# Shaping an antibody Fv against a leucine–tRNA ligase

The binder covers a surface built mostly from strands, where hydrophobic isoleucine and leucine side chains lie among lysines, arginines and short loops. That surface belongs to leucine–tRNA ligase from an Oscillospiraceae bacterium, and the sequence used may be just one domain of the enzyme.

Target: MTGKMACQNDWPSFDETKTAAATVEMAVQVGGKLKGTVILPADCDEETVKSAALKVEKVQKAAEGMQIVKTIYIKNRLINLIVKPQ

Starting Fv: VH: EVQLVESGPALVKPTQTLTLTCSFSGFSLSDEELIVSWIRQPPGKALEWLALIIDQEDNEYITYSSSLKTRLTISKDTSKSQVVLTMTNMDPVDTATYYCARATYLNKRRRIGLALWGRGTLVTVSS VL: QPVLTQPPSASGTPGQRVTISCSGSSSDGMDFDISWYQQVPGTAPKLLIYGNNNRPSGVPDRFSGSKSATSASLAISGLQSEDEADYYCAAYVFTEDTFLVFGGGTKLTVL

Backbone model:
Amino acid sequence: MTGKMACQNDWPSFDETKTAAATVEMAVQVGGKLKGTVILPADCDEETVKSAALKVEKVQKAAEGMQIVKTIYIKNRLINLIVKPQ
Amino acid sequence: EVQLVESGPALVKPTQTLTLTCSFSGFSLSDEELIVSWIRQPPGKALEWLALIIDQEDNEYITYSSSLKTRLTISKDTSKSQVVLTMTNMDPVDTATYYCARATYLNKRRRIGLALWGRGTLVTVSS
Amino acid sequence: QPVLTQPPSASGTPGQRVTISCSGSSSDGMDFDISWYQQVPGTAPKLLIYGNNNRPSGVPDRFSGSKSATSASLAISGLQSEDEADYYCAAYVFTEDTFLVFGGGTKLTVL
């Protein structure tokens, strides 16, 4: 059994006492500027958090005409999308 | 108490490579992300940012001052609780006090600051 | 990357309020997180203000920060002789080639 998938889980929940998954609120930044937050299960991998961050309206507006050249992900704390003009 | 200490040569000849080490004590690297920046200050002049390393578990982010990036290399040695800066082709204009500083995210992890600085080490570049 | 311009010097007498400015040169003005550092001569810089207007633990409340679209300011109220130091603003820029930009520094003299 591989219970190490980030925040997407195929947990064996049938016969076990289930511990509620912790969620965290993470800051979403573009170029170090706060654009919003996302609430996700703890210990999500970078790609899952990045996908959620890109759905934030202020992130989408800040990323218009830009390409993401790097991602700074601090697990359970924040994601910062480093951009430059396309 | 958390401390940062810079070490390296006090005197370097022109064209030589400078290697500086930033050593940490008083905190566990396994507990938090490592965000370390190198800054220098020529005598009587302003602070100048040089390099950044952010390291945690499976992630590493490195960036350099654009004017110096071809001369700089920053790395982490986890086994020694150290960050190392290498600067090639030193010149007398590179004479400065070199600081390492640790950044943290404050105010509910939303604001960054260089909250902890080493005491600095003076490097003189002279023949 | 932006150039942060500070007056090279400032002065005041004990008890006064002094402000130190920091203005940006980029088309975005001062659309950055601003921090302020105090450097007593012969010592390392010390964080005074982060995130434009937040004080870290241990910094007296007579230090305050503010920011507008084009400039940032550090205010020191109730000026004391130990406040004589160099003060630097810094911007967190976060581009492909940048993380942090410092201003030129302001030497504060307490008369």

All structures and binding effects here are model predictions, not experimental findings. Numbering runs sequentially along each chain rather than following an antibody scheme. Binder residues carry VH or VL, and all others are the target's. Each round alters the incumbent, the best design so far.

## Round 1: VL p.Asp31Glu

VL Asp31, in CDR-L1, packs against Lys33 and forms a salt bridge with it. We need a binder at least as good as the incumbent. Does p.Asp31Glu clear that bar?

No, it is predicted to fall short, so the starting design stays. The glutamate still touches Lys33, but its salt bridge moves to Lys35. The shorter acid probably suits Lys33 better.

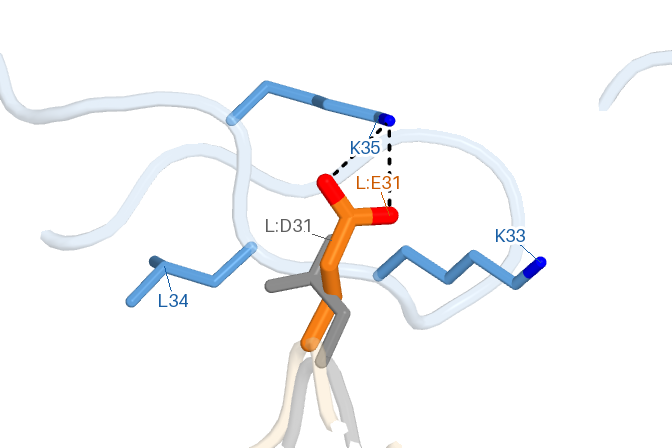
VL p.Asp31Glu near Lys33 and Lys35, with the old side chain gray, the new one orange and target residues blue. Only one of the repeated predictions is pictured each time, with dashes for its possible hydrogen bonds; a bond that most other predictions lack is treated as absent in the text.

## Round 2: VH p.Tyr105Phe/p.Arg110Asn

In CDR-H3, VH Tyr105 rests on Ile74 and Leu78, while VH Arg110 pairs with Glu25. Should this variant bind worse than the incumbent?

No, it is predicted to bind better, and becomes the incumbent. VH Phe105 adds packing on Arg77. VH Asn110 gives up the salt bridge but hydrogen-bonds to Arg77 and the backbone of Glu25 and Asn76. A neutral amide plausibly fits beside Arg77 better than another positive charge, though either change could drive the gain.

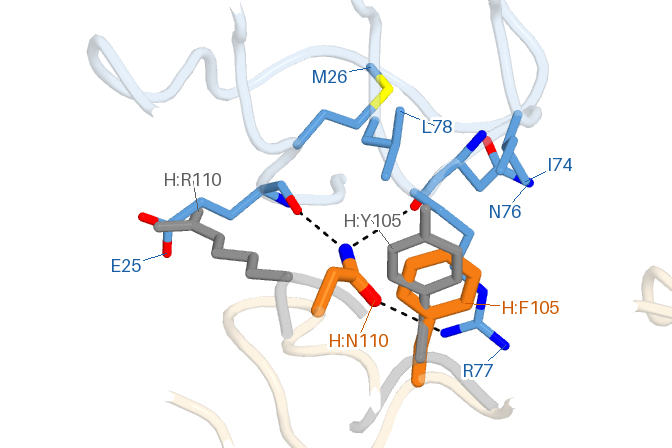
VH p.Tyr105Phe/p.Arg110Asn with Glu25, Ile74, Asn76, Arg77 and Leu78.

## Round 3: VH p.Phe105Tyr/p.Arg111Glu

VH Phe105 lies against Ile74, Arg77 and Leu78, and VH Arg111 grazes Leu34. Does binding survive these changes intact?

No, it weakens in the model, and both are dropped. The tyrosine keeps only Arg77, and the glutamate finds no steady partner. Lost hydrophobic packing may be responsible, but tyrosine reached Ile74 and Leu78 in the starting design, so its hydroxyl alone is an incomplete explanation.

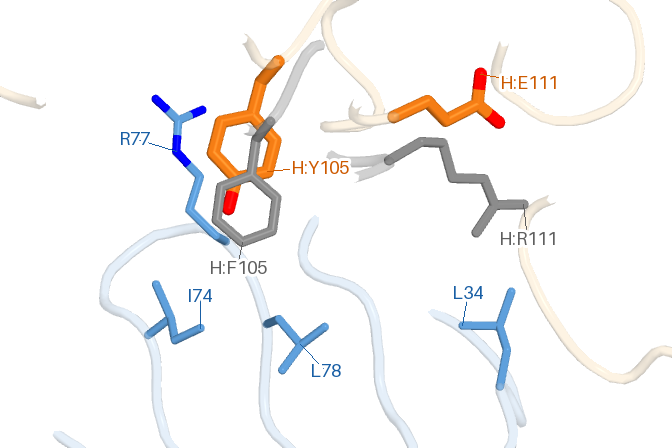
VH p.Phe105Tyr/p.Arg111Glu with Leu34, Ile74, Arg77 and Leu78.

## Round 4: VH p.Lys108Arg/p.Asn110Ala

VH Lys108 brushes Glu25, while VH Asn110 bonds to Arg77 and the nearby target backbone. Is this variant at least as good as the incumbent?

No, its predicted binding falls short, and the incumbent stands. VH Arg108 gains a salt bridge with Glu25, but VH Ala110 merely packs on Leu78, and the pose shifts. The new charge pair apparently cannot replace the amide's hydrogen bonds.

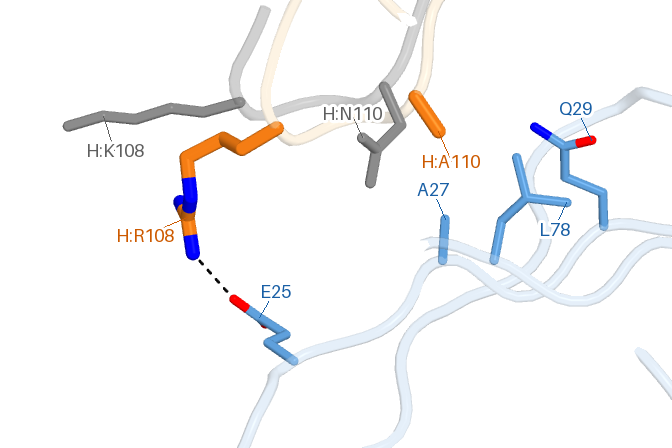
VH p.Lys108Arg/p.Asn110Ala with Glu25, Ala27, Gln29 and Leu78.

## Round 5: VH p.Tyr61Asp/p.Phe105Met and VL p.Asp28Leu

VH Tyr61, in CDR-H2, covers Lys70 and Ile72. VH Phe105 contacts Ile74, Arg77 and Leu78, and VL Asp28 pairs with Lys33. Should we expect worse binding from this combination?

Yes, it is predicted to be worse and is set aside. Methionine keeps the phenylalanine's partners, but VH Asp61 only skims the strand and VL Leu28 makes no lasting contact. Losing the tyrosine's broad face or the salt bridge could explain the decline.

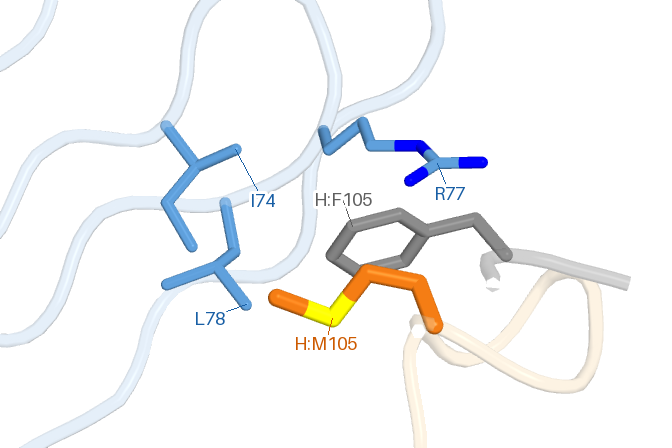
VH p.Phe105Met with Ile74, Arg77 and Leu78.

## Round 6: VH p.Phe105Asp and VL p.Glu96Tyr

VH Phe105 sits on Ile74, Arg77 and Leu78, while VL Glu96, in CDR-L3, leans on Lys70 and Ile82. Does binding come through intact?

No, modelled binding weakens, so neither change is kept. VH Asp105 has no stable contact despite the nearby Arg77, and VL Tyr96 just grazes Lys70 and Ile72. A small acid is probably a poor cover for isoleucine and leucine, although both positions lose packing.

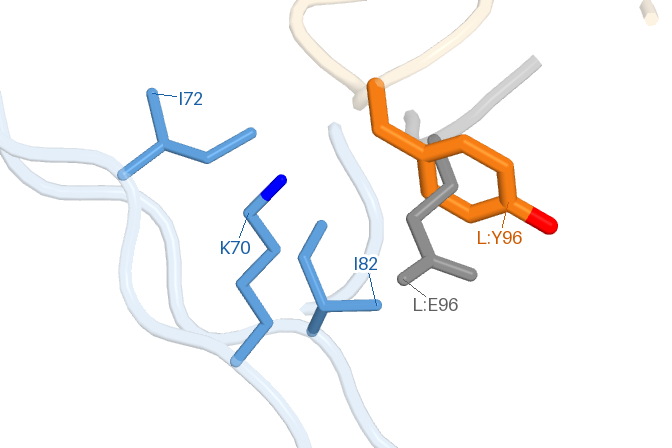
VL p.Glu96Tyr with Lys70, Ile72 and Ile82.

## Round 7: VL p.Phe32Asp

VL Phe32, in CDR-L1, packs against Lys33. Can an aspartate here meet the incumbent's standard?

Yes, it roughly matches it in the prediction, without displacing it. VL Asp32 forms a salt bridge with Lys33, while VL Asp28 loses its own. Trading one partner of the lysine for another may leave little net gain.

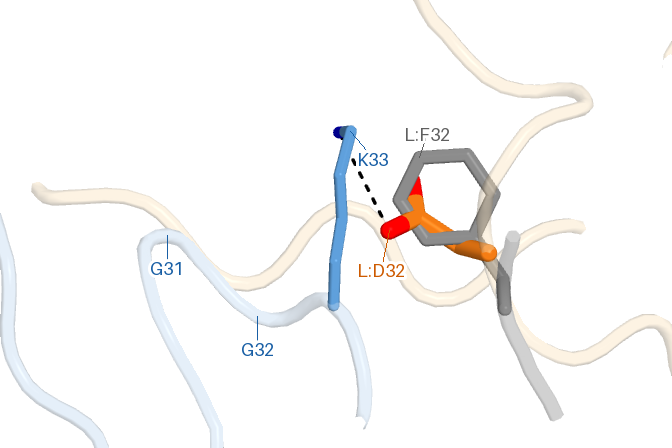
VL p.Phe32Asp with Gly31, Gly32 and Lys33.

## Round 8: VL p.Phe32His

The same VL Phe32, resting on Lys33, now becomes histidine. Should this variant bind worse than the incumbent?

No, it is predicted to bind better, and takes over. Histidine also packs on Lys33, so the contacts do not explain the gain. A smaller, more polar ring may suit this glycine-rich turn.

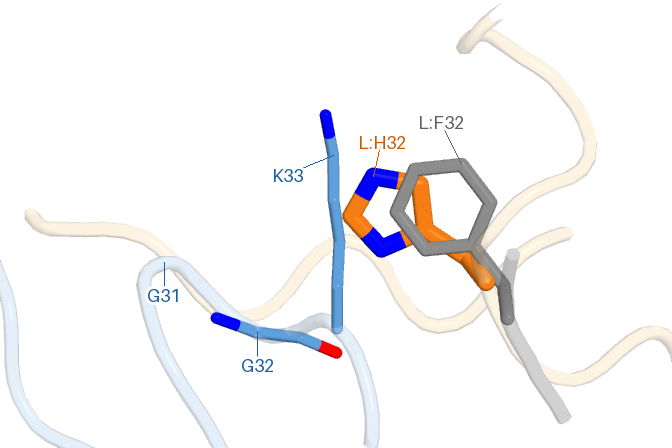
VL p.Phe32His with Gly31, Gly32 and Lys33.

## Round 9: VH p.Glu33Ser and VL p.Thr95Ser/p.Glu96Leu

VH Glu33, in CDR-H1, packs on Ile74 and pairs with Arg77. VL Thr95 lightly touches Gly31 and Ile82, and VL Glu96 packs on Ile82. Does binding survive these changes?

Yes, and it improves in the model, so all are carried forward. The serines make only glancing contact, while VL Leu96 packs on Lys70 and Ile82. Leucine plausibly suits the isoleucine and the lysine's hydrocarbon stem, but its contribution is not isolated.

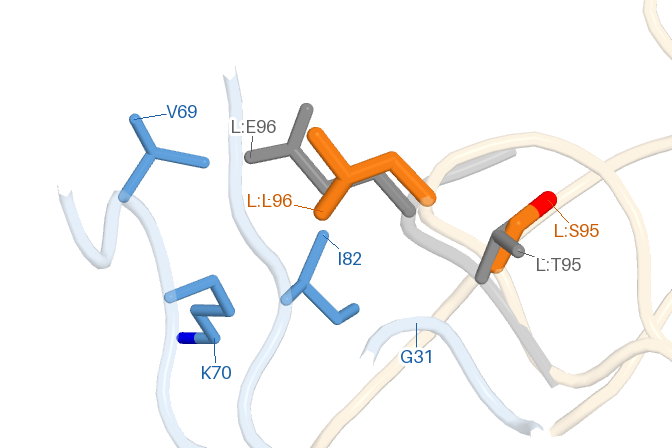
VL p.Thr95Ser/p.Glu96Leu with Gly31, Val69, Lys70 and Ile82.

## Round 10: VH p.Tyr61Arg/p.Arg111His and VL p.Phe94Thr

VH Tyr61 covers Lys70 and Ile72, and VH Arg111 rests on Leu34. VL Phe94, in CDR-L3, packs on Ile72, Leu78 and Asn80, with a backbone hydrogen bond to Asn80. Does this variant reach the incumbent's level?

No, it is predicted to fall far short and is discarded. The model cannot place it reliably, so its contacts are unknown. Removing both aromatic rings from Ile72 and putting a positive charge near Lys70 are plausible causes.

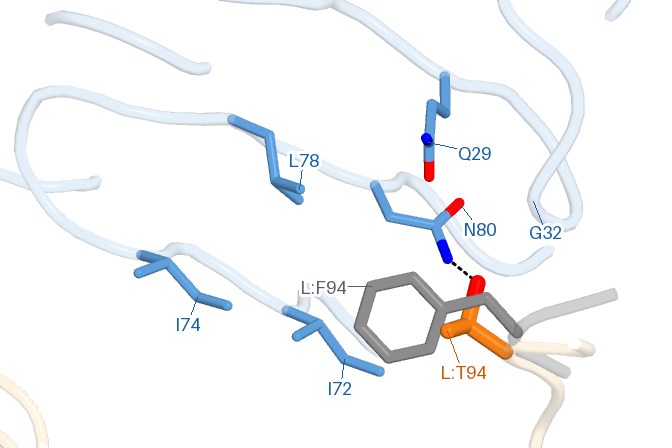
VL p.Phe94Thr with Ile72, Ile74, Leu78 and Asn80.

## Round 11: VH p.Lys108Arg and VL p.Tyr92Trp/p.Leu96Thr

VH Lys108 and VL Tyr92 only brush Glu25 and Gly32, respectively, while VL Leu96 packs on Lys70 and Ile82. Should we expect weaker binding?

No, the prediction is about the same, and the incumbent remains. The arginine and tryptophan stay peripheral, and VL Thr96 keeps Lys70 but loses Ile82. This suggests that the Ile82 contact is not essential.

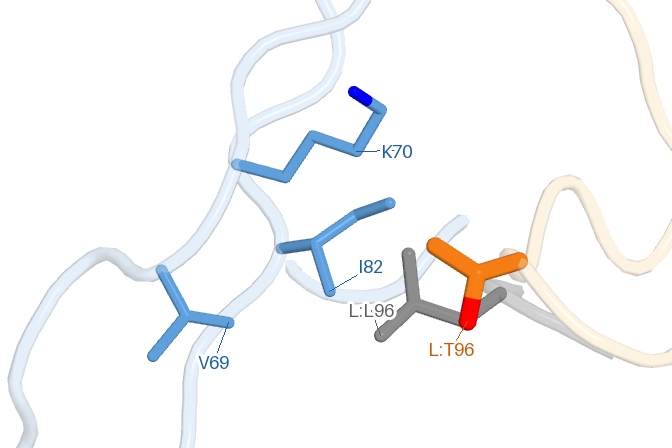
VL p.Leu96Thr with Val69, Lys70 and Ile82.

## Round 12: VH p.Asn110Ile and VL p.Phe94Asn

VH Asn110 hydrogen-bonds to Arg77 and the backbone of Glu25 and Arg77. VL Phe94 lies on Ile72, Leu78 and Asn80. Does binding survive intact?

No, predicted binding weakens sharply, and the pair is rejected. VH Ile110 only packs on Glu25, while VL Asn94 retains just the backbone bond to Asn80. A nonpolar group now occupies a hydrogen-bonding site and a polar one faces a hydrophobic patch, and either mismatch could be costly.

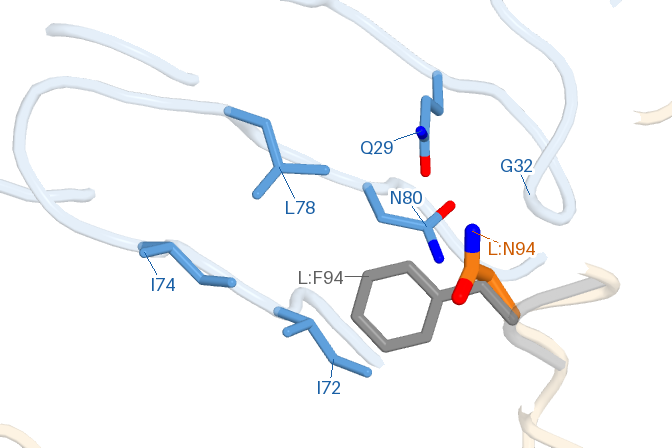
VL p.Phe94Asn with Ile72, Ile74, Leu78 and Asn80.

## Round 13: VL p.Tyr92Ile/p.Phe94Trp

VL Tyr92 skims Gly32, and VL Phe94 covers Ile72, Leu78 and Asn80. Is this variant at least the incumbent's equal?

Yes, it is predicted to be about level, and the incumbent stays. VL Ile92 remains marginal. VL Trp94 packs on Ile72, Ile74 and Leu78 and keeps the backbone bond, suggesting that another large hydrophobic ring can do the same job.

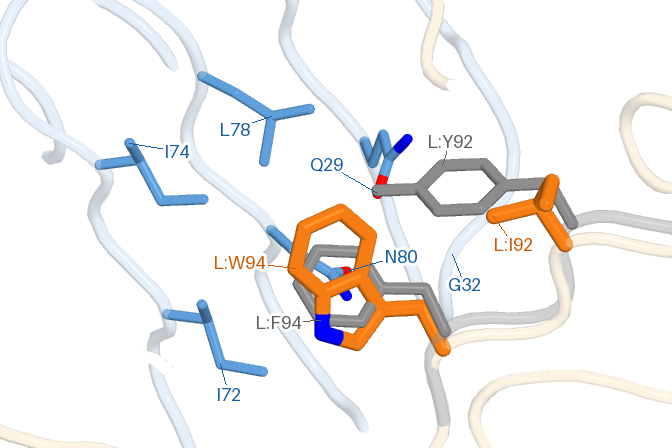
VL p.Tyr92Ile/p.Phe94Trp with Gly32, Ile72, Ile74, Leu78 and Asn80.

## Round 14: VH p.Ile54Arg and VL p.Phe94Pro

VH Ile54, in CDR-H2, rests on Ile74. VL Phe94 packs on Ile72, Leu78 and Asn80 and bonds to Asn80 through its backbone. Should this pair bind worse?

Yes, far worse in the prediction, and it is dropped. No dependable pose emerges. Arginine brings charge to a hydrophobic contact, while proline removes the aromatic ring and constrains the backbone, so either could be responsible.

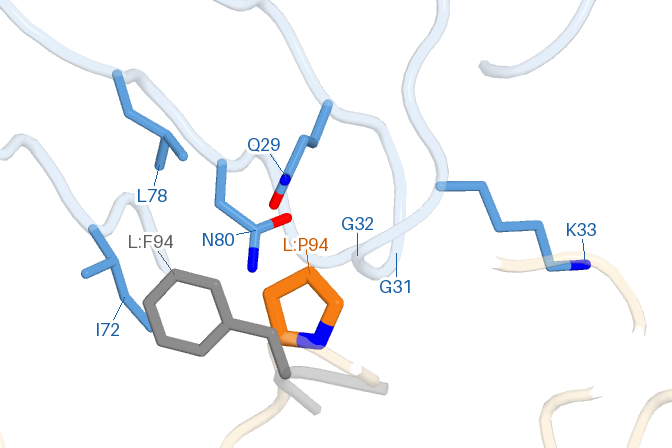
VL p.Phe94Pro laid onto the earlier design's pose, with Ile72, Leu78 and Asn80.

## Round 15: VH p.Ser33Thr/p.Phe105Trp and VL p.Phe94His

VH Ser33 grazes Ile74, VH Phe105 packs on Ile74, Arg77 and Leu78, and VL Phe94 covers Ile72, Leu78 and Asn80. Does binding hold up?

No, modelled binding weakens, and the incumbent stands. VH Thr33 packs on Ile74 and VH Trp105 keeps its predecessor's partners, but VL His94 retains only Ile72 and the backbone bond. The smaller, polar ring may cover the patch too poorly, though the other changes could contribute.

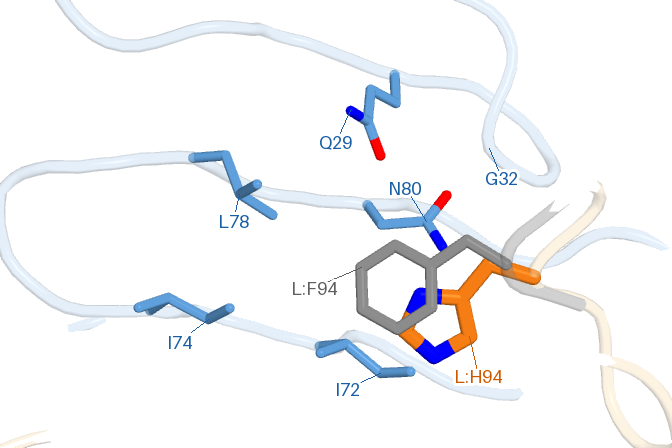
VL p.Phe94His with Ile72, Ile74, Leu78 and Asn80.

## The resulting design

The overall best comes from round 9 and is predicted to bind far better than the start, with a confidently modelled interface. It carries VH p.Glu33Ser/p.Tyr105Phe/p.Arg110Asn and VL p.Phe32His/p.Thr95Ser/p.Glu96Leu.

Final Fv: VH: EVQLVESGPALVKPTQTLTLTCSFSGFSLSDESLIVSWIRQPPGKALEWLALIIDQEDNEYITYSSSLKTRLTISKDTSKSQVVLTMTNMDPVDTATYYCARATFLNKRNRIGLALWGRGTLVTVSS VL: QPVLTQPPSASGTPGQRVTISCSGSSSDGMDHDISWYQQVPGTAPKLLIYGNNNRPSGVPDRFSGSKSATSASLAISGLQSEDEADYYCAAYVFSLDTFLVFGGGTKLTVL

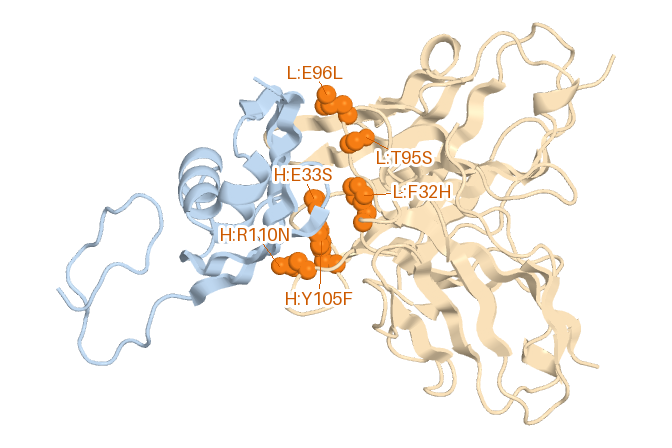
The whole final complex, with the target pale blue, the binder pale orange and side chains that differ from the start as orange spheres.

## What this target wants

The predictions favor hydrophobic cover over Ile72, Ile74 and Leu78, supplied by VH Ile54, VH Tyr61, VH Phe105 and a large ring at VL 94, either phenylalanine or tryptophan. At the edge, VL Leu96 meets Lys70 and Ile82, though a variant with threonine there fares similarly.

Around this patch, they favor well-placed polar groups. VH Asn110 bonds to Arg77 and the target backbone, VH Glu32 pairs with Arg77, and VH Gln56 bonds to the backbone of Tyr73 and Lys75. Lys33 suits the short VL Asp31 beside VL His32, which in the final model also hydrogen-bonds to the backbone of Gly32.

The predictions discourage small, polar or charged replacements over the hydrophobic patch, nonpolar residues at VH 110, and a longer acid at VL 31, although only the last was tested alone. They also give little reason to pursue a new salt bridge at the cost of existing packing or hydrogen bonds.